# Side-chain requirements at a minibinder interface with cytidine deaminase

This site on cytidine deaminase mixes aromatic and aliphatic side chains with charged groups and loop backbone. A binder must cover the nonpolar surface without leaving polar groups cut off from both water and hydrogen-bond partners.

Target sequence: MIGVVERPEWDTYFFRMATLVATRSTCPSRAVGCVIVDMDTKHVLSTGYNGSPRGTAHCGKGCASRESGKSWEKCRAVHAELNAILNAAKNGVGTDGCRMYLTTTPCVFCSRTLINAGVKEVYAMAKYTHDDAIALLNEGGIHVKVISPVELTDLVRFV

Starting 82-residue minibinder: SEMEIKEAIQQETKDILDEAEAELEKLDIDKSKKKYLKEEFKEFKSDILALAEYGRKNNYSILQMQMIRDAAKDALQTIEDQ

In silico complex, binder last:
């Protein structure tokens, strides 16, 4: 239906935002985006993308993951969620009870930090073959949901 | 001074990551899982150290520097819980 805009479901809406945030990534290999949401109000509490903070340290020269299919993808997930939490803290915004939307699942070493930050839910568009992060998040009481990115095509239809 | 506090937090962060790496080497766990954790931690350590150095040079608050250190503490705990 040309000219009729359907209001996206909340998950589609926030994943589109995380994808847009990922476009700011300074990583030459893979863009990762993160959006932290207060699910009572549906307000965005914070955002973050992977790569060097403010684009100063380049992963392309000092990163072991220049080769595709290596662990480089896991390294990038660490920066996006941590950067989003740091931005929230800088602005005096608490993250307790929040939902985190990520373009990929977090790494295992960031999982305990998400638990301690009070994150209640992690929704991700992609899952890596290593399930240790999901298991640790679940043990910490974080609900993890992996959702297909198929809804991204609806955004293109309205441009 | 505030600069001295941030430098101390950065050094503490490095010390924690070095301790975590040593503890990871000591783990008596499945070889393939240990190899996976070692590869993941090598990248995590490099990234946290780079973030701490960037934060110190780019005037991150003491709170932000403490959160970077606390991420290192959380990773050490993850290793110790293995």
């Amino acid at each position: 239906m040309i000219g009729v805009v359907e209001r996206p479901e909340w998950d589609t809406y926030f994943f589109r935002m995380a994808t847009l945030v990922a476009t700011r990534s300074t990583c030459p290999s893979r863009a990762v985006g993160c959006v932290i949401v207060d699910m009572d109000t549906k307000h965005v509490l914070s955002t973050g993308y992977n790569g060097s903070p403010r684009g100063t340290a380049h992963c392309g020269k000092g990163c072991a993951s220049r080769e595709s299919g290596k662990s480089w993808e896991k390294c990038r997930a660490v920066h996006a969620e941590l950067n989003a939490i740091l931005n929230a803290a800088k602005n005096g915004v608490g993250t307790d009870g929040c939902r985190m939307y990520l373009t990929t699942t977090p790494c295992v070493f960031c999982s305990r930090t998400l638990i301690n930050a009070g994150v209640k839910e992690v929704y991700a568009m992609a899952k890596y073959t290593h399930d240790d992060a999901i298991a640790l998040l679940n043990e910490g009481g974080i609900h993890v949901k992996v959702i297909s990115p198929v809804e991204l095509t609806d955004l293109v239809r309205f441009v | 001074s505030e600069m001295e506090i941030k430098e101390a937090i950065q050094q503490e962060t490095k010390d924690i990551l070095d301790e975590a790496e040593a503890e990871l080497e000591k783990l008596d766990i499945d070889k393939s899982k240990k190899k996976y954790l070692k590869e993941e931690f090598k990248e995590f350590k490099s990234d946290i150290l780079a973030l701490a150095e960037y934060g110190r040079k780019n005037n991150y608050s003491i709170l932000q520097m403490q959160m970077i250190r606390d991420a290192a503490k959380d990773a050490l705990q993850t290793i110790e819980d293995q």

All structures and changes in binding were computed predictions, and none was measured experimentally. Each mutant was made from and compared with the working design, the highest-ranking sequence at that point. Target residues are labelled as such; all others belong to the binder.

## Helix 3 beside target R112

Q77N shortened a helix 3 glutamine that lay against target R112. The mutant ranked lower and was set aside. N77 still touched the arginine, so the contacts did not explain the decline.

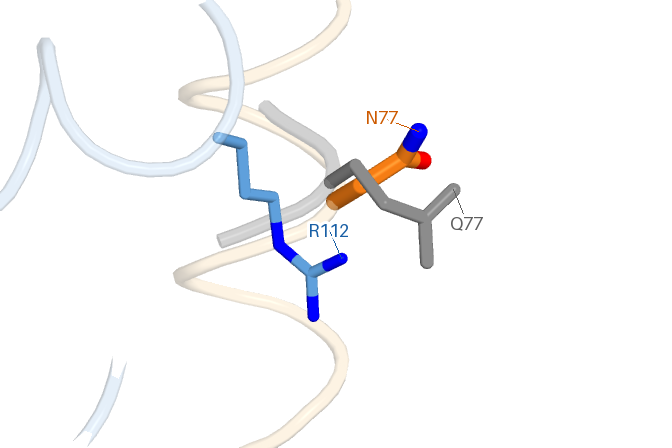
Q77N beside target R112, with the old side chain gray, the new one orange and the target blue. These views use one predicted model apiece and draw its polar contacts as dashes; the text follows the consensus of the predictions, so the two can differ.

S32D changed a helix 2 serine with no stable target contact, while D74N neutralized a helix 3 aspartate that touched target R112 and T113 and hydrogen-bonded to target T113 and N116. The pair was predicted to bind more tightly and became the working design. N74 kept both hydrogen bonds, and D32 remained unengaged. Elsewhere, E43 gained a salt bridge to target R66, and D47 reached target V78. An amide may be cheaper to bury than a carboxylate, but neither substitution was tested alone.

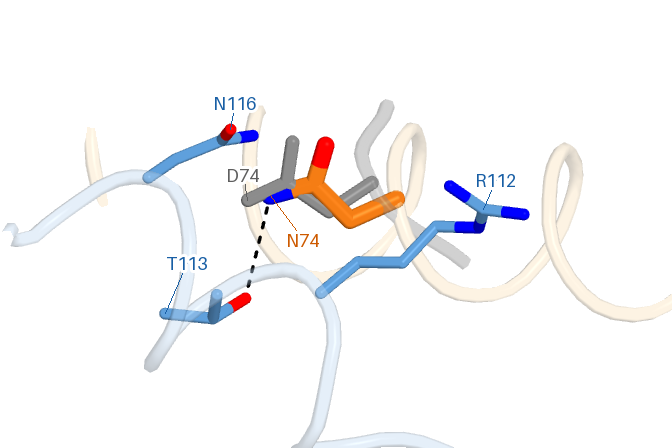
D74N with target R112, T113 and N116.

N74R replaced that amide, the partner of target T113 and N116, with a long cation. It underperformed severely in silico, and N74 stayed. No reliable binding arrangement emerged, possibly because arginine was too large for the site and repelled target R112.

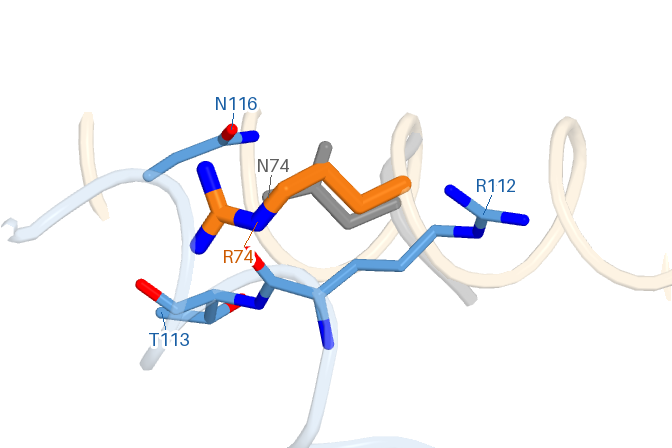
N74R overlaid on the earlier design's pose, with target R112, T113 and N116.

## The surface around target V78

D47F put an aromatic ring in place of a helix 2 aspartate that touched target V78 and hydrogen-bonded to target H79. Predicted binding was far weaker, and the substitution was dropped. F47 found no lasting partner and the binder shifted, separating Y36, E43 and L51 from target H130, R66 and L82, respectively. The ring probably could not fit against this loop.

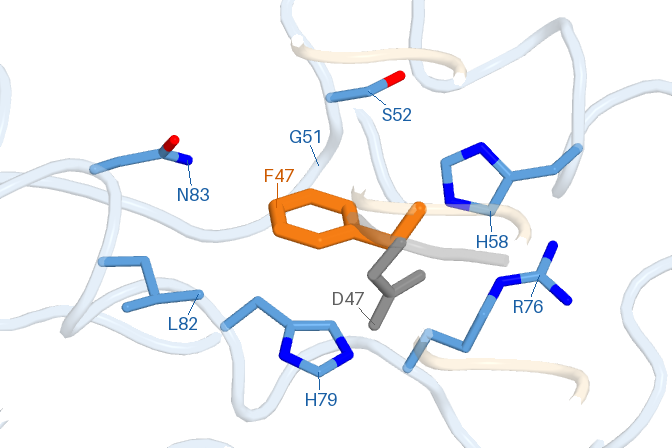
D47F amid target residues including R76, H79, L82 and N83.

D47S exchanged the same aspartate, beside target V78 and H79, for a small neutral residue. Superior by the score, this mutant became the working design. The binder again moved, with S47 hydrogen-bonding to the backbone of target A77 and L37 meeting target F109. Together with the phenylalanine result, this suggested that position 47 had little room.

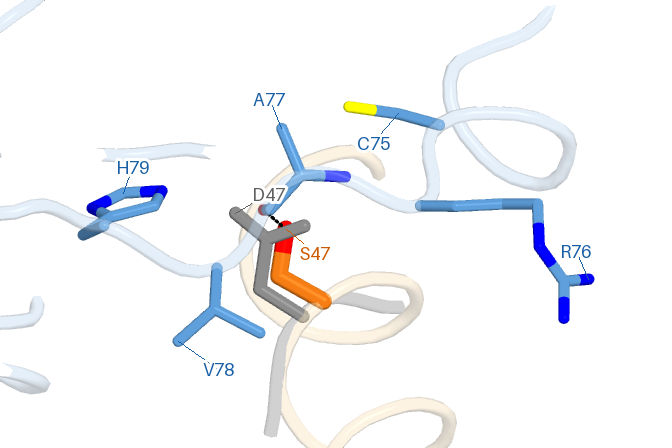
D47S with target C75, R76, A77, V78 and H79.

L51R placed a charge on helix 2 where leucine now rested on target V78 and L86, and N74D restored the aspartate facing target T113 and N116. The mutant ranked far lower and was discarded. Its complex could not be modelled with confidence. Because the starting design had accommodated D74, burying arginine against nonpolar residues was the likelier cause, though this was not isolated.

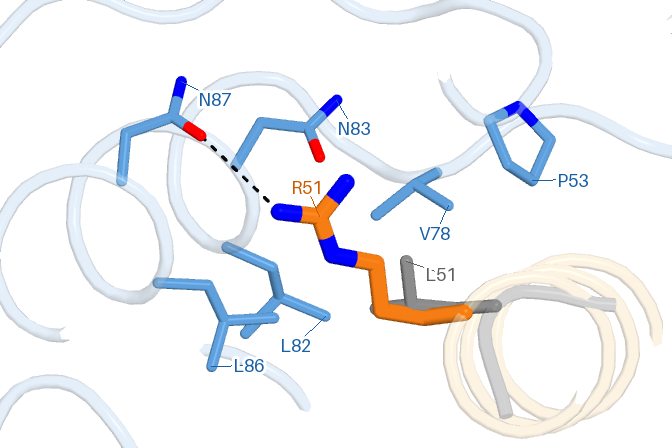
L51R among target residues including P53, V78, L82 and L86.

## The middle and end of helix 3

A71I enlarged an alanine that contacted target L82. The ranking was essentially unchanged, and the working design kept A71. Isoleucine also reached target L86, but the S47 bond to target A77 and the packing of T78 against target F109 disappeared. The gain and losses may have offset each other.

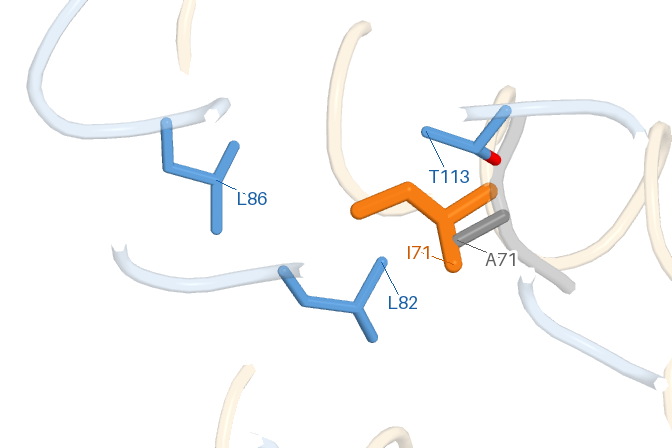
A71I with target L82, L86 and T113.

D81H removed the carboxylate that formed a salt bridge with target R112. This mutant performed comparably in silico and was not adopted. H81 only grazed the arginine, suggesting that the bridge contributed little, as is common for ion pairs exposed to water.

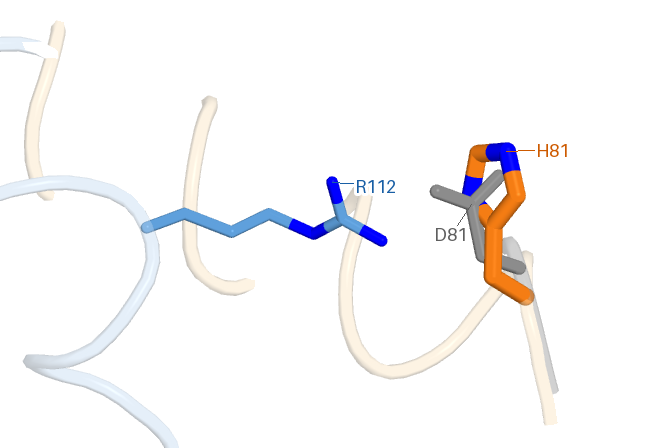
D81H beside target R112.

## Helix 2 and the surrounding interface

E39L made a glutamate at the edge of target W72 hydrophobic. Predicted binding stayed about level, so E39 remained. Leucine settled against the indole and A50 met target R76, but this added packing apparently counted for little.

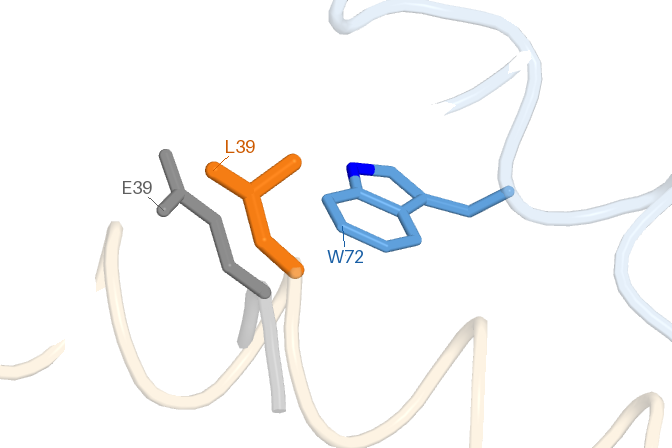
E39L beside target W72.

A50G deleted a methyl group that brushed target P53 and R76. The mutant was roughly equivalent by the score and was not retained. Glycine kept only a faint contact with target P53, and the methyl group seemed dispensable.

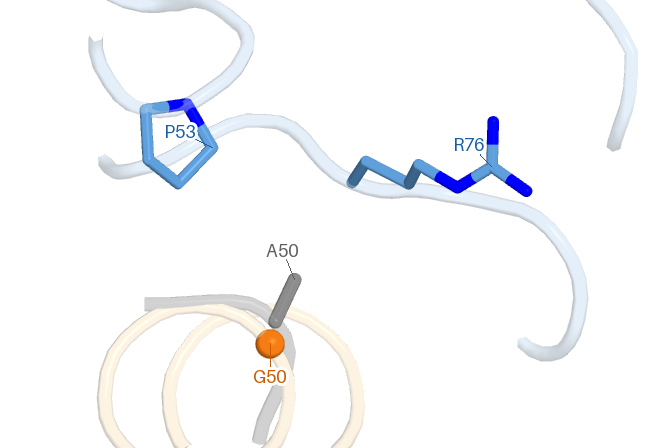
A50G with target P53 and R76.

E39F, S46K and A75S were introduced together. E39 had skimmed target W72, S46 had hydrogen-bonded to the backbone of target W72 and C75, and A75 on helix 3 had rested on target F109. The combination was predicted to bind more weakly and was rejected. Neither F39 nor K46 held a stable contact, whereas S75 still met target F109. Losing the S46 hydrogen bonds was a plausible cause, although the effects could not be separated.

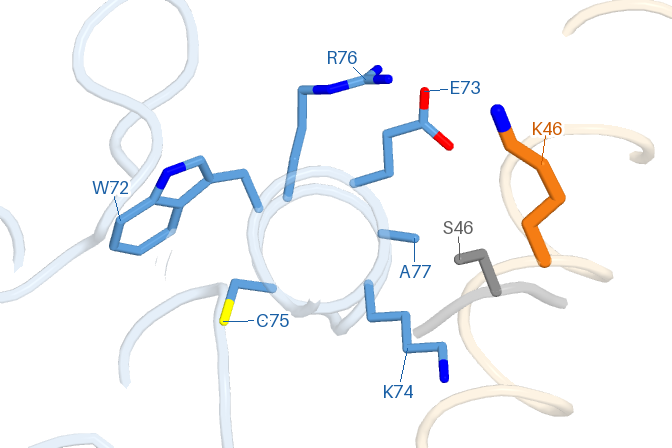
S46K alongside target residues W72 through A77.

Y36N replaced a tyrosine lying against target H130, and K42V a lysine lying against target W72. The ranking hardly moved, and neither was carried forward. Both new residues kept those partners and V42 added target E73, while L37 lost target F109. Smaller side chains appeared sufficient here.

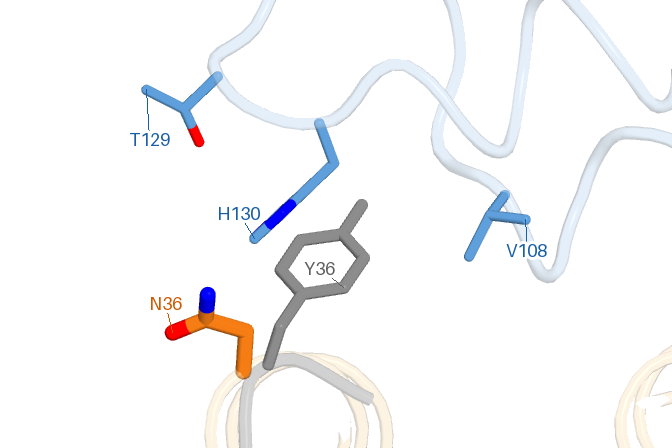
Y36N with target V108, T129 and H130.

K42R altered the same lysine on target W72, while S46I removed the hydroxyl bonded to the backbone of target W72 and C75. Inferior by the score, the pair was dropped. R42 had no persistent contact, I46 leaned on target C75, and S47 gained target V78. Isoleucine cannot replace a hydroxyl's hydrogen bonds, which again implicated S46, though K42R may have contributed.

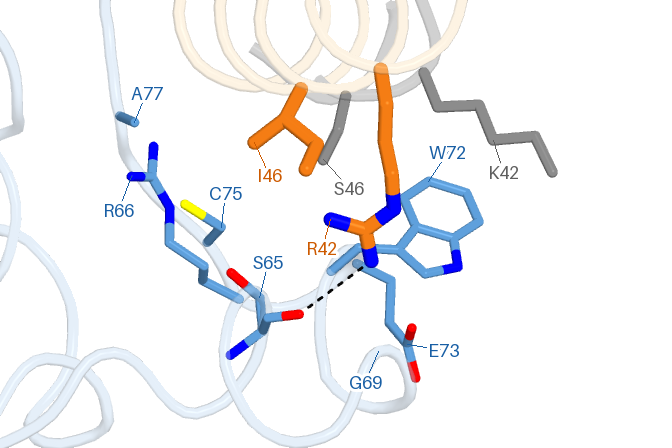
S46I and K42R with target residues including R66, W72, E73 and C75.

Y36H set a smaller ring in place of the tyrosine on target H130. It ranked about equally, leaving Y36 in the working design. Histidine preserved the contact and E40 gained a hydrogen bond to the backbone of target V108, while L37 left target F109. Position 36 again looked tolerant.

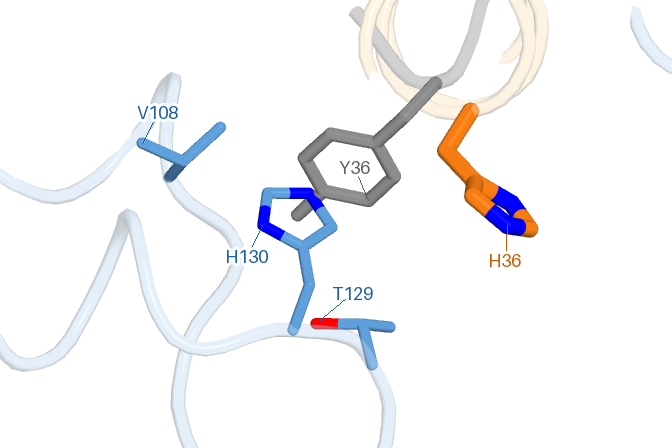
Y36H near target V108, T129 and H130.

E39D and K42L changed two neighbours of target W72, the glutamate touching it lightly and the lysine more fully. No appreciable change in binding was predicted, and the working design stood. Both replacements lay against the indole, which seemed to accept varied partners. The S47 bond to target A77 was lost without evident cost.

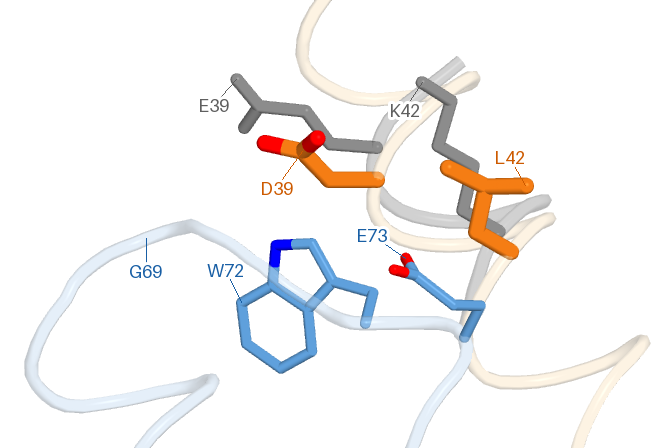
K42L and E39D with target G69, W72 and E73.

E21D, K33Y and A71I spanned all three helices. E21 had no regular target contact, K33 formed a salt bridge with target D132, and A71 touched target L82. This mutant outperformed the working design in silico and replaced it. D21 stayed unengaged, Y33 lay against target H130 and D132 while hydrogen-bonding to the latter, and I71 covered target L82, L86 and T113. A50 gained target R76, and the S47 and T78 losses seen with A71I recurred. Since A71I alone had been neutral, tyrosine's combination of packing and hydrogen bonding was a plausible contributor, but a joint effect or a role for D21 could not be excluded.

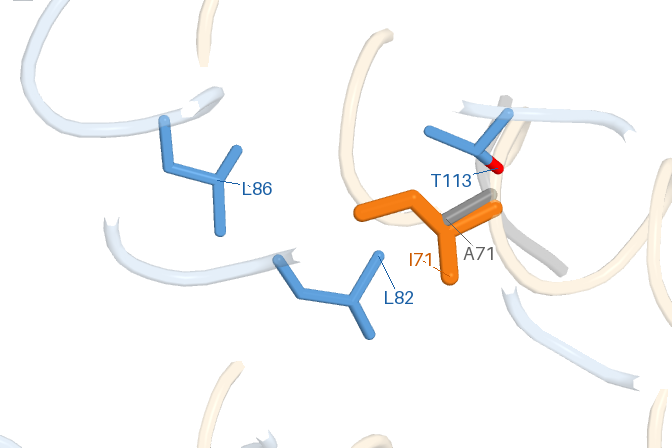
A71I in the triple mutant, with target L82, L86 and T113.

## The whole interface

The best design carried E21D, S32D, K33Y, D47S, A71I and D74N. It ranked far higher than the start, with a confidently predicted interface.

Final sequence: SEMEIKEAIQQETKDILDEADAELEKLDIDKDYKKYLKEEFKEFKSSILALAEYGRKNNYSILQMQMIRDIAKNALQTIEDQ

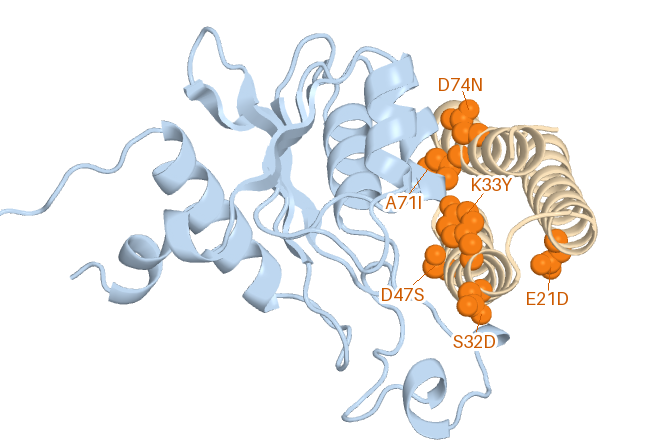
The final complex, with the target pale blue, the binder pale orange and side chains that differ from the start as orange spheres.

The predictions favored a nonpolar core on helices 2 and 3, with F41, F44, A75 and I79 around target F109, and L51, M67 and I71 across target V78, L82, L86 and A89. Several of these positions were never varied, so their roles were inferred from contacts alone.

Around that core, they favored compact, neutral polar residues: serine at 46 to bond with target backbone, serine at 47 to fit against the loop, and asparagine at 74 to pair with target T113 and N116. Glutamine was preferred to asparagine at 77, and tyrosine at 33 appeared to suit target H130 and D132. Positions 36, 39, 42, 50 and 81 each tolerated some change. The predictions argued against a bulky ring at 47 and arginine at 74 and, less certainly, against arginine at 51 or loss of the hydroxyl at 46.